The starting design was an 88-residue helical minibinder, and its target was the flagellar assembly factor FliW from Natranaerobiales.

Target sequence: MKITSPHFGEIEVNEDKIITFPTGLIGFSDCKRYLLLEGEQGTPFWYLQSVEQEDLFFVMIDPTNFFEDYQIEPSSQDLAAIDLKESENAVILTLVTVPEQDIKSATVNLKGPVIINPDRRLGKQIVLHPSDYTTKHPLFNDQGTKARGAV

Starting binder sequence: GEEEEEEEERKKKKKAKYLFSEMFLLLLFLQSAIQKGDKELAEKLIKELKELYEELKDAIGDDERLKYYLKNFKNRFDALEEEYEKMQ

Predicted structure:
Amino acid sequence: MKITSPHFGEIEVNEDKIITFPTGLIGFSDCKRYLLLEGEQGTPFWYLQSVEQEDLFFVMIDPTNFFEDYQIEPSSQDLAAIDLKESENAVILTLVTVPEQDIKSATVNLKGPVIINPDRRLGKQIVLHPSDYTTKHPLFNDQGTKARGAV
Amino acid sequence: GEEEEEEEERKKKKKAKYLFSEMFLLLLFLQSAIQKGDKELAEKLIKELKELYEELKDAIGDDERLKYYLKNFKNRFDALEEEYEKMQ
């Protein structure tokens, strides 16, 4: 199977590499099948490329590369949705947004992480409740390692 | 002291990581701008990338692994800049 991404060009899609999001991503519930693509060496970036809408992809990071104290405990219901019992077996990634193409204003959705079971190739975007984490946490911040806002 | 050296090295690695992440995002937007034919945005992003490249060279110093990563990013940047020049 092949797809043509405006950004990535022609991509050979292996069915064994497809990650299924049974409920999709927030705002994109009709797109459920994705490829997880590694970003450039030396960066913590990943791409989540839709195989159903070829011009749709998301930029994500492993949040621990920027936020050493970021720790989450997905609910048992959220873990069960991706066929996991233990949170330590989940791959945790967070969505990056760059408002108005201003790189210095890039934000990370720490409240709505993406969890992935790599063995079953299932993923889900979850919402942490209750949580002090925010949906628009600055990525580039002089206070760097702090995942939670100061009061 | 030894703790002071470790903290300074950790700050350098953190700064380099942030600058590489900025370069990654700028290259992503530059590629998109070129594909859309947006010459004005592409020119702006190229200017920002040139400034960032110089900052990265200073931040990574003589670290051979980071130099290798920077070389790869520079090669990608040069290829995109060549594509930009063909838009004219």

All the structures and binding effects described here were predicted by computation, and none was measured.

The binder lay with its first helix across the target. Near the middle of that helix, Ser21, Phe24, Leu25, Leu26, Leu28 and Phe29 met a largely hydrophobic surface that included the target's Phe45, Tyr47, Phe57, Val98, Ile103 and Phe140. On one side, binder Tyr18 rested against target Phe66 and Phe140; on the other, binder Gln31 and Gln35 reached the target's Pro6 and His7. The third helix added Tyr69, Phe73 and Arg76 along the target loop running from Glu40 to Thr43. Each variant was built on the template, meaning the best design up to that point, and compared with it.

Variant Tyr18His/Phe73Ile behaved as a compromised binder in the predictions. Tyr18 had lain against the target's Phe66 and Phe140 and hydrogen-bonded to the backbone of its Gly144, while Phe73 had covered target Glu40 and Thr43. The variant could not be placed reliably, so its new contacts were unknown. Both replacements were smaller and may have left gaps, but neither could be blamed individually. The template stayed as it was.

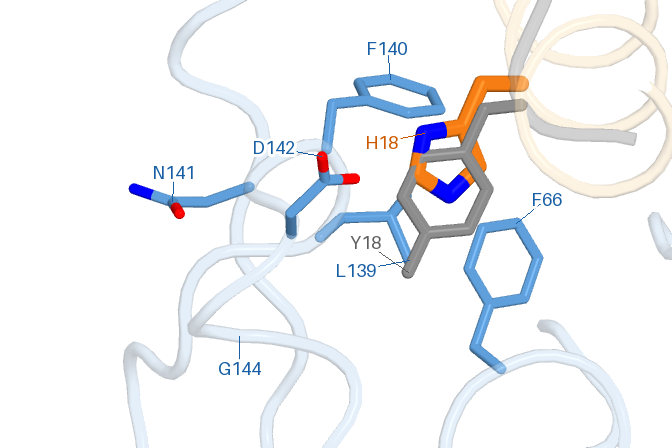
Tyr18His near target Phe66, Phe140 and Gly144, with the old side chain in gray, the new one in orange and the target's residues in blue. The close-ups each come from a single predicted structure, whose polar contacts are dashed; the text goes by what most predictions agree on, which may be fewer bonds.

With Lys14Asn/Ser21His, predicted affinity was diminished, and the pair was dropped. Lys14 had only grazed target Thr145, whereas Ser21 sat against the target's Phe45 and Phe140. No trustworthy binding arrangement emerged. A histidine ring could plausibly crowd a space occupied by a small serine, although the two mutations were never separated.

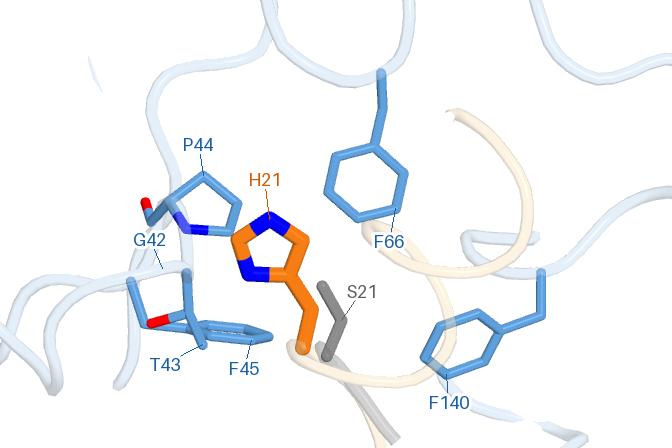
Ser21His, laid onto the template's pose, among target Pro44, Phe45, Phe66 and Phe140.

The Leu28Ile variant's computed affinity probably stayed level with the template's. Leucine had touched the target's His7 and Phe57; isoleucine kept His7 and exchanged Phe57 for Tyr47. The two side chains are equal in size and similarly greasy, and this aromatic patch apparently accepted either shape. Leucine was retained.

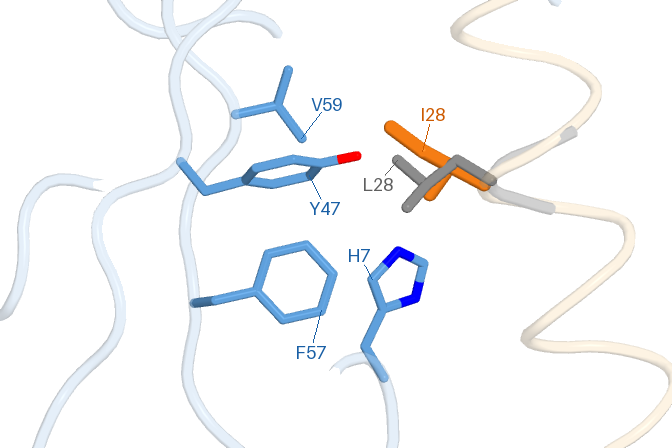
Leu28Ile beside target His7, Tyr47 and Phe57.

Next came Gln31Thr/Gln35Tyr, and the modelled hold on the target was neither tighter nor looser. Thr31 leaned on target His7 as glutamine had done. Tyr35 gave up a hydrogen bond to the backbone of target Pro6 and rested against that residue instead. The packing may have compensated for the lost bond, but the pair offered no net benefit and was not kept.

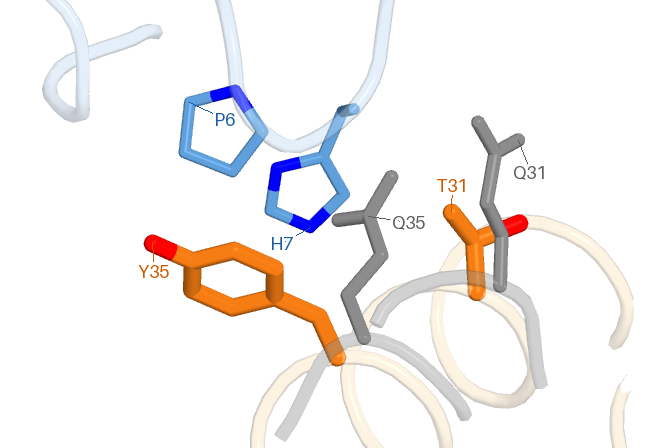
Gln31Thr/Gln35Tyr next to target Pro6 and His7.

It seemed from the modelling that Phe24Tyr left affinity lower. The phenylalanine had nestled among the target's Glu40, Phe45 and Tyr47, and with tyrosine the binder's position became uncertain. Tyrosine adds only a hydroxyl, but burying that group without a hydrogen-bond partner is costly. This, or simple lack of room, may explain the result. Phe24 stayed.

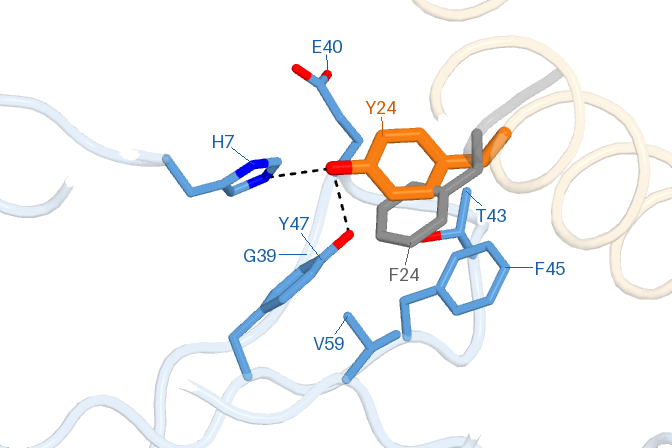
Phe24Tyr among target Glu40, Thr43, Phe45 and Tyr47.

The thing to know about Tyr18Ala is that it was predicted to weaken the interaction. Alanine has neither a ring to lay against target Phe66 and Phe140 nor a hydroxyl to offer Gly144, and the variant had no dependable docked structure. This mutation was made alone, so it showed more directly than the earlier histidine pair that the tyrosine mattered, probably for its large aromatic surface. Tyr18 was kept.

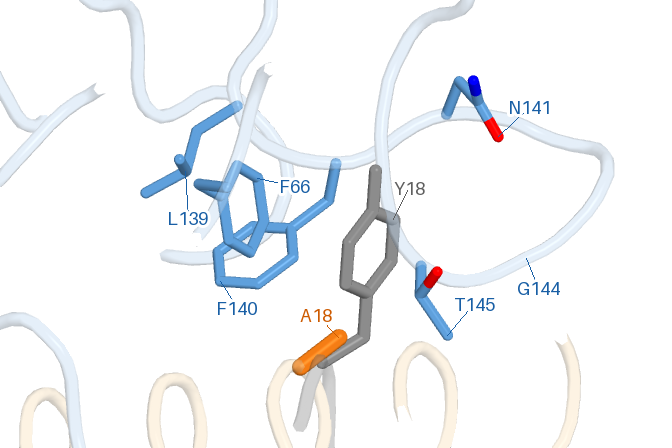
Tyr18Ala facing target Phe66, Phe140 and Gly144.

Variant Ile34Val was modelled as a poorer binder and was set aside. Ile34, on the first helix, had made no consistent contact with the target, and the valine version could not be positioned with any certainty. The contacts did not explain the loss; an effect on the binder's own packing was one possibility.

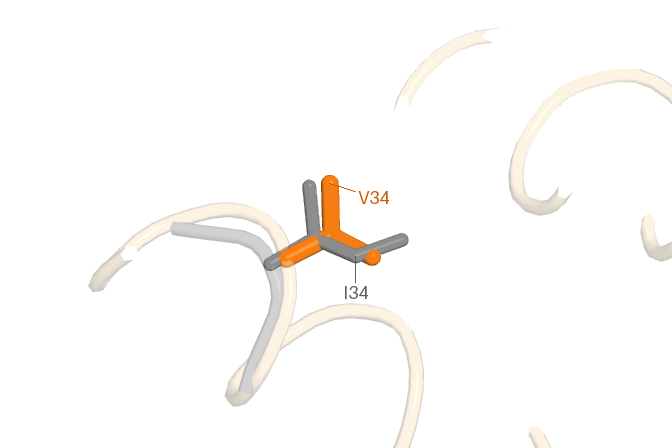
Ile34Val, laid onto the template's pose, with no target residue close enough to be drawn.

For Glu22Gln, predicted affinity improved over the template. Glutamate had lain against the target's Ile103, Lys104 and Phe140, forming a salt bridge with the lysine. Glutamine lost that bridge but kept Ile103 and Phe140. A neutral amide of the same length may be easier to tuck beside two hydrophobic residues than a charged carboxylate, even one with a partner. This variant became the template.

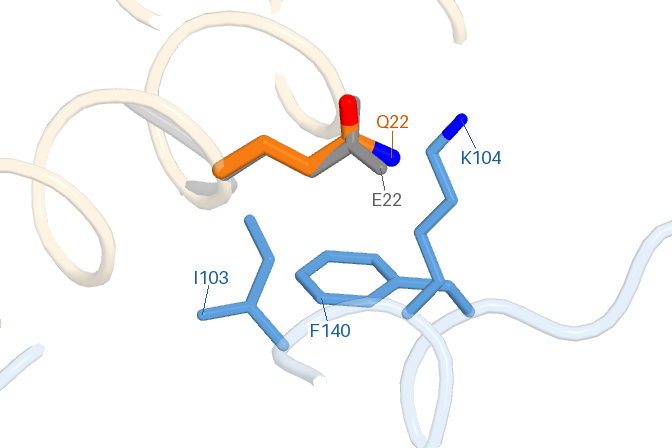
Glu22Gln beside target Ile103, Lys104 and Phe140.

The Leu45Phe variant's affinity probably rose above the template's, according to the calculations. On the binder's second helix, leucine had had no regular contact with the target, while the larger phenylalanine just reached target Gln101. Elsewhere, binder Tyr18 picked up target Asn141 and Leu28 picked up Tyr47, though Leu25 lost Val98. So light a touch hardly explained the gain, and a small adjustment in how the binder sat may have contributed. The mutation was carried forward.

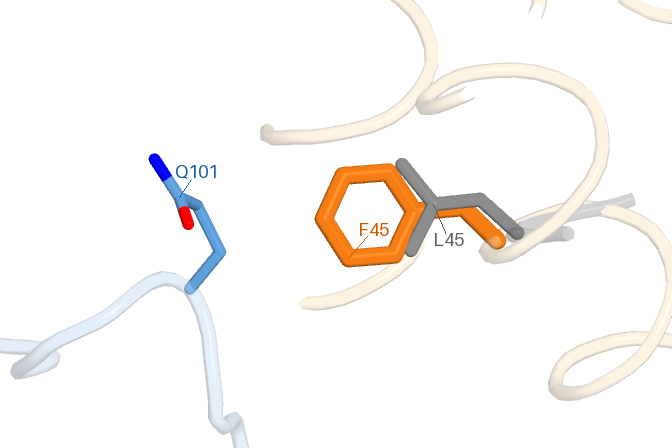
Leu45Phe near target Gln101.

The next change was Gln22Val, and the computed hold on the target was far looser. In the current template, glutamine extended along the target's Ile103, Lys104 and Phe140; with valine, no convincing complex was found. Valine is short, branched close to the backbone and less comfortable in a helix. Taken with the glutamate result, this suggested that position 22 needed reach as well as neutrality. Gln22 remained.

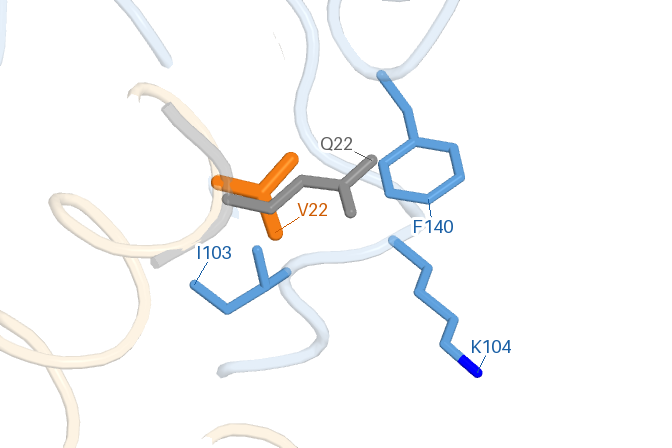
Gln22Val next to target Ile103, Lys104 and Phe140.

Phe45Lys, in the binder, appeared to leave predicted affinity where it was. Lysine replaced the ring's glancing contact with a hydrogen bond to the backbone of target Gln101. Binder Leu25 regained target Val98, and Tyr18 lost Asn141. Since phenylalanine and lysine both reached Gln101 and leucine had not, length may have counted for more than chemistry here. The template kept phenylalanine.

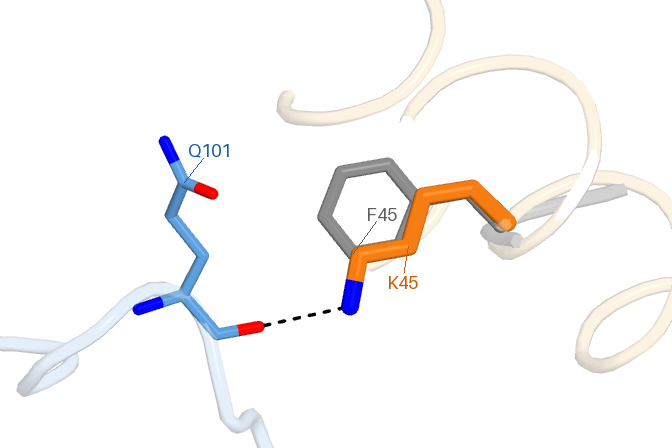
Phe45Lys near target Gln101.

What stood out about Gln31Leu was that it weakened the modelled interaction. By this stage, Gln31 was hydrogen-bonding to both the side chain and the backbone of target His7. Leucine still touched the histidine but could make neither bond. Binder Leu41 also lost target Gln101, while Leu25 regained Val98. With threonine tolerated earlier as part of a pair, the likely lesson was that this spot preferred a polar side chain. Leucine was not adopted.

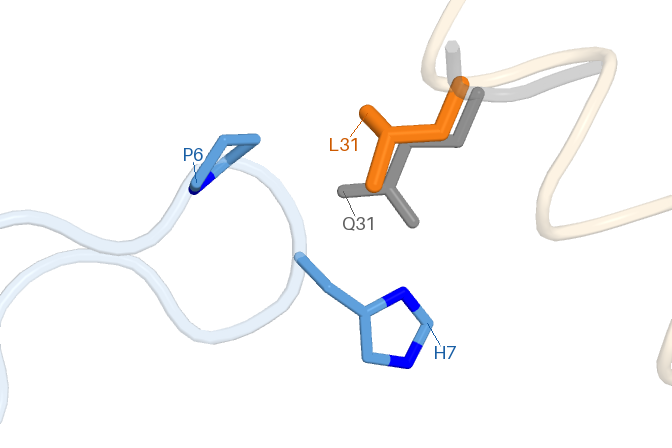
Gln31Leu beside target Pro6 and His7.

Variant Phe29Leu behaved as an improved binder in the calculations and became the template. Phenylalanine had been sitting on the target's Val98 and Ile103; leucine kept both and added Glu100 and Asp102. Farther along the helix, binder Lys14 gained a salt bridge with target Glu68, Ser21 met Phe66, and Lys17 moved its hydrogen bond from the backbone of Asn65 to the side chain. Binder Tyr18 lost target Asn141, and Leu28 lost His7. The smaller, more adaptable side chain may have let the helix settle better against this loop.

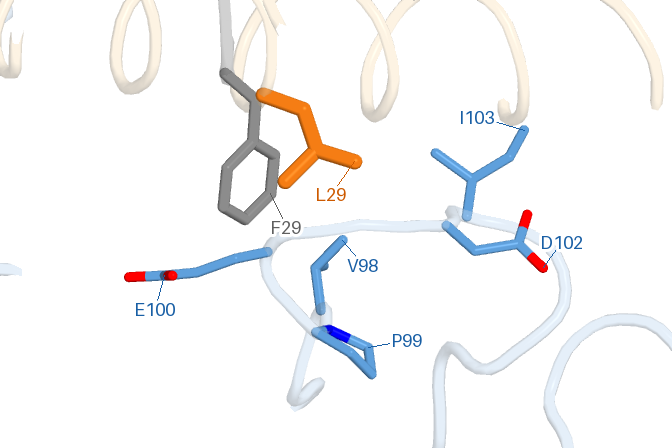
Phe29Leu against target Val98, Glu100, Asp102 and Ile103.

Under Tyr69Leu, predicted affinity fell below the template's. Leucine, on the third helix, touched the same target residues as tyrosine, Gln41 and Gly42, and binder Leu28 recovered target His7. The contacts therefore gave no clear reason for the decline, though a flat ring may cover this stretch of loop better. Tyrosine stayed.

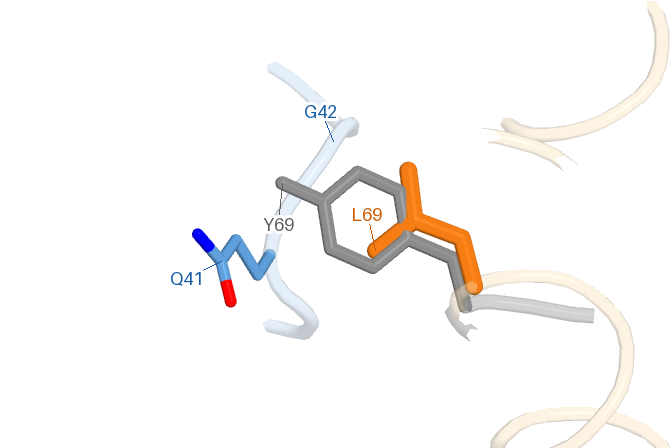
Tyr69Leu over target Gln41 and Gly42.

The Gln31Glu/Ser32Lys variant's expected affinity probably climbed above the template's. Glu31 preserved the packing and hydrogen bond with target His7, consistent with a polar preference there. Ser32 had had no lasting contact with the target, whereas Lys32 brushed its Glu100. A carboxylate is a good hydrogen-bond acceptor for histidine, and lysine brought positive charge near an acidic residue, so either or both could have helped. They were carried forward together.

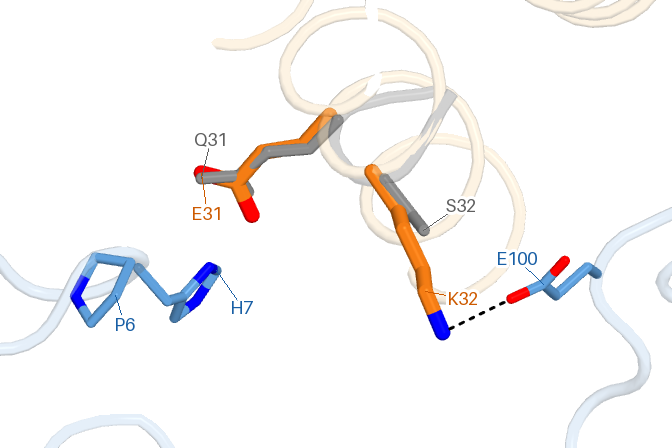
Gln31Glu/Ser32Lys near target Pro6, His7 and Glu100.

Tyr69Leu was then tried on the updated template, and the predicted grip was again looser. Tyrosine had spanned target Gln41 and Gly42, but this time leucine reached only Gln41, and binder Lys17 lost target Pro44. The same outcome in two backgrounds supported the idea that the broader ring suited this loop. The template was unchanged.

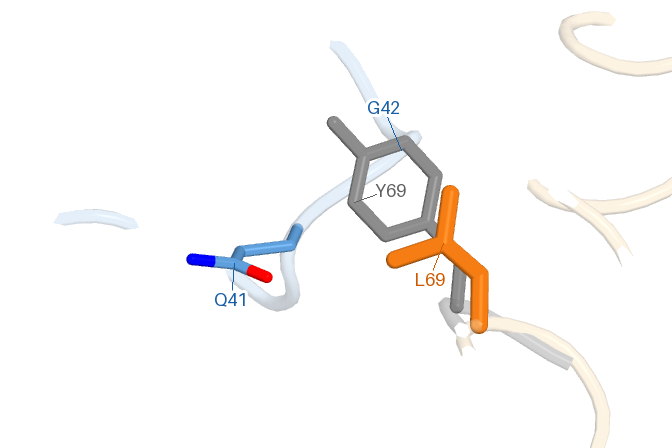
Tyr69Leu on the updated template, beside target Gln41 and Gly42.

The best design overall was Glu22Gln/Phe29Leu/Gln31Glu/Ser32Lys/Leu45Phe. It was predicted to bind far better than the starting design, and its interface was modelled with confidence.

Final binder sequence: GEEEEEEEERKKKKKAKYLFSQMFLLLLLLEKAIQKGDKELAEKFIKELKELYEELKDAIGDDERLKYYLKNFKNRFDALEEEYEKMQ

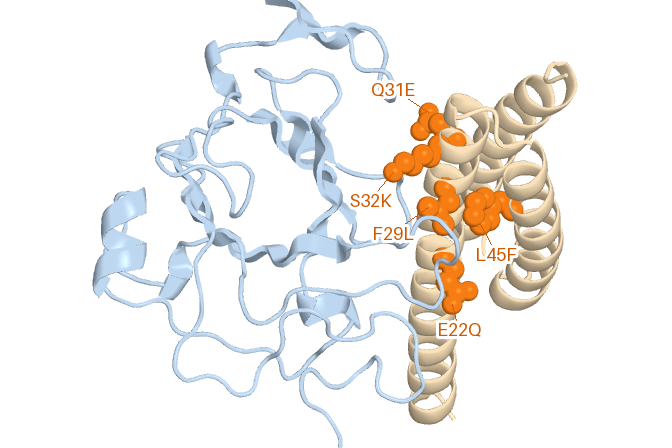
The whole final complex, with the target in pale blue, the binder in pale orange and the side chains that differ from the start as orange spheres.

For this target, the predictions favored a first helix with a closely fitted hydrophobic center: tyrosine at binder position 18 against target Phe66 and Phe140, phenylalanine at 24 against Phe45 and Tyr47, and leucine at 29 against Val98 and Ile103. Binder Leu25 and Leu26 completed that surface but were never varied, and position 28 accepted leucine or isoleucine. Around the center, the predictions favored long, neutral glutamine at 22 and a polar partner for target His7 at 31, with glutamate there paired with lysine at 32. The second helix did best with a side chain at 45 long enough to reach target Gln101, and the third with tyrosine at 69 over Gln41 and Gly42.

The predictions argued against shrinking binder Tyr18, Ile34 or Tyr69, adding a hydroxyl at 24, placing leucine at 31 and, most strongly, placing valine at 22. Keeping Ser21 small and Phe73 aromatic also looked prudent, although each was changed only alongside another mutation.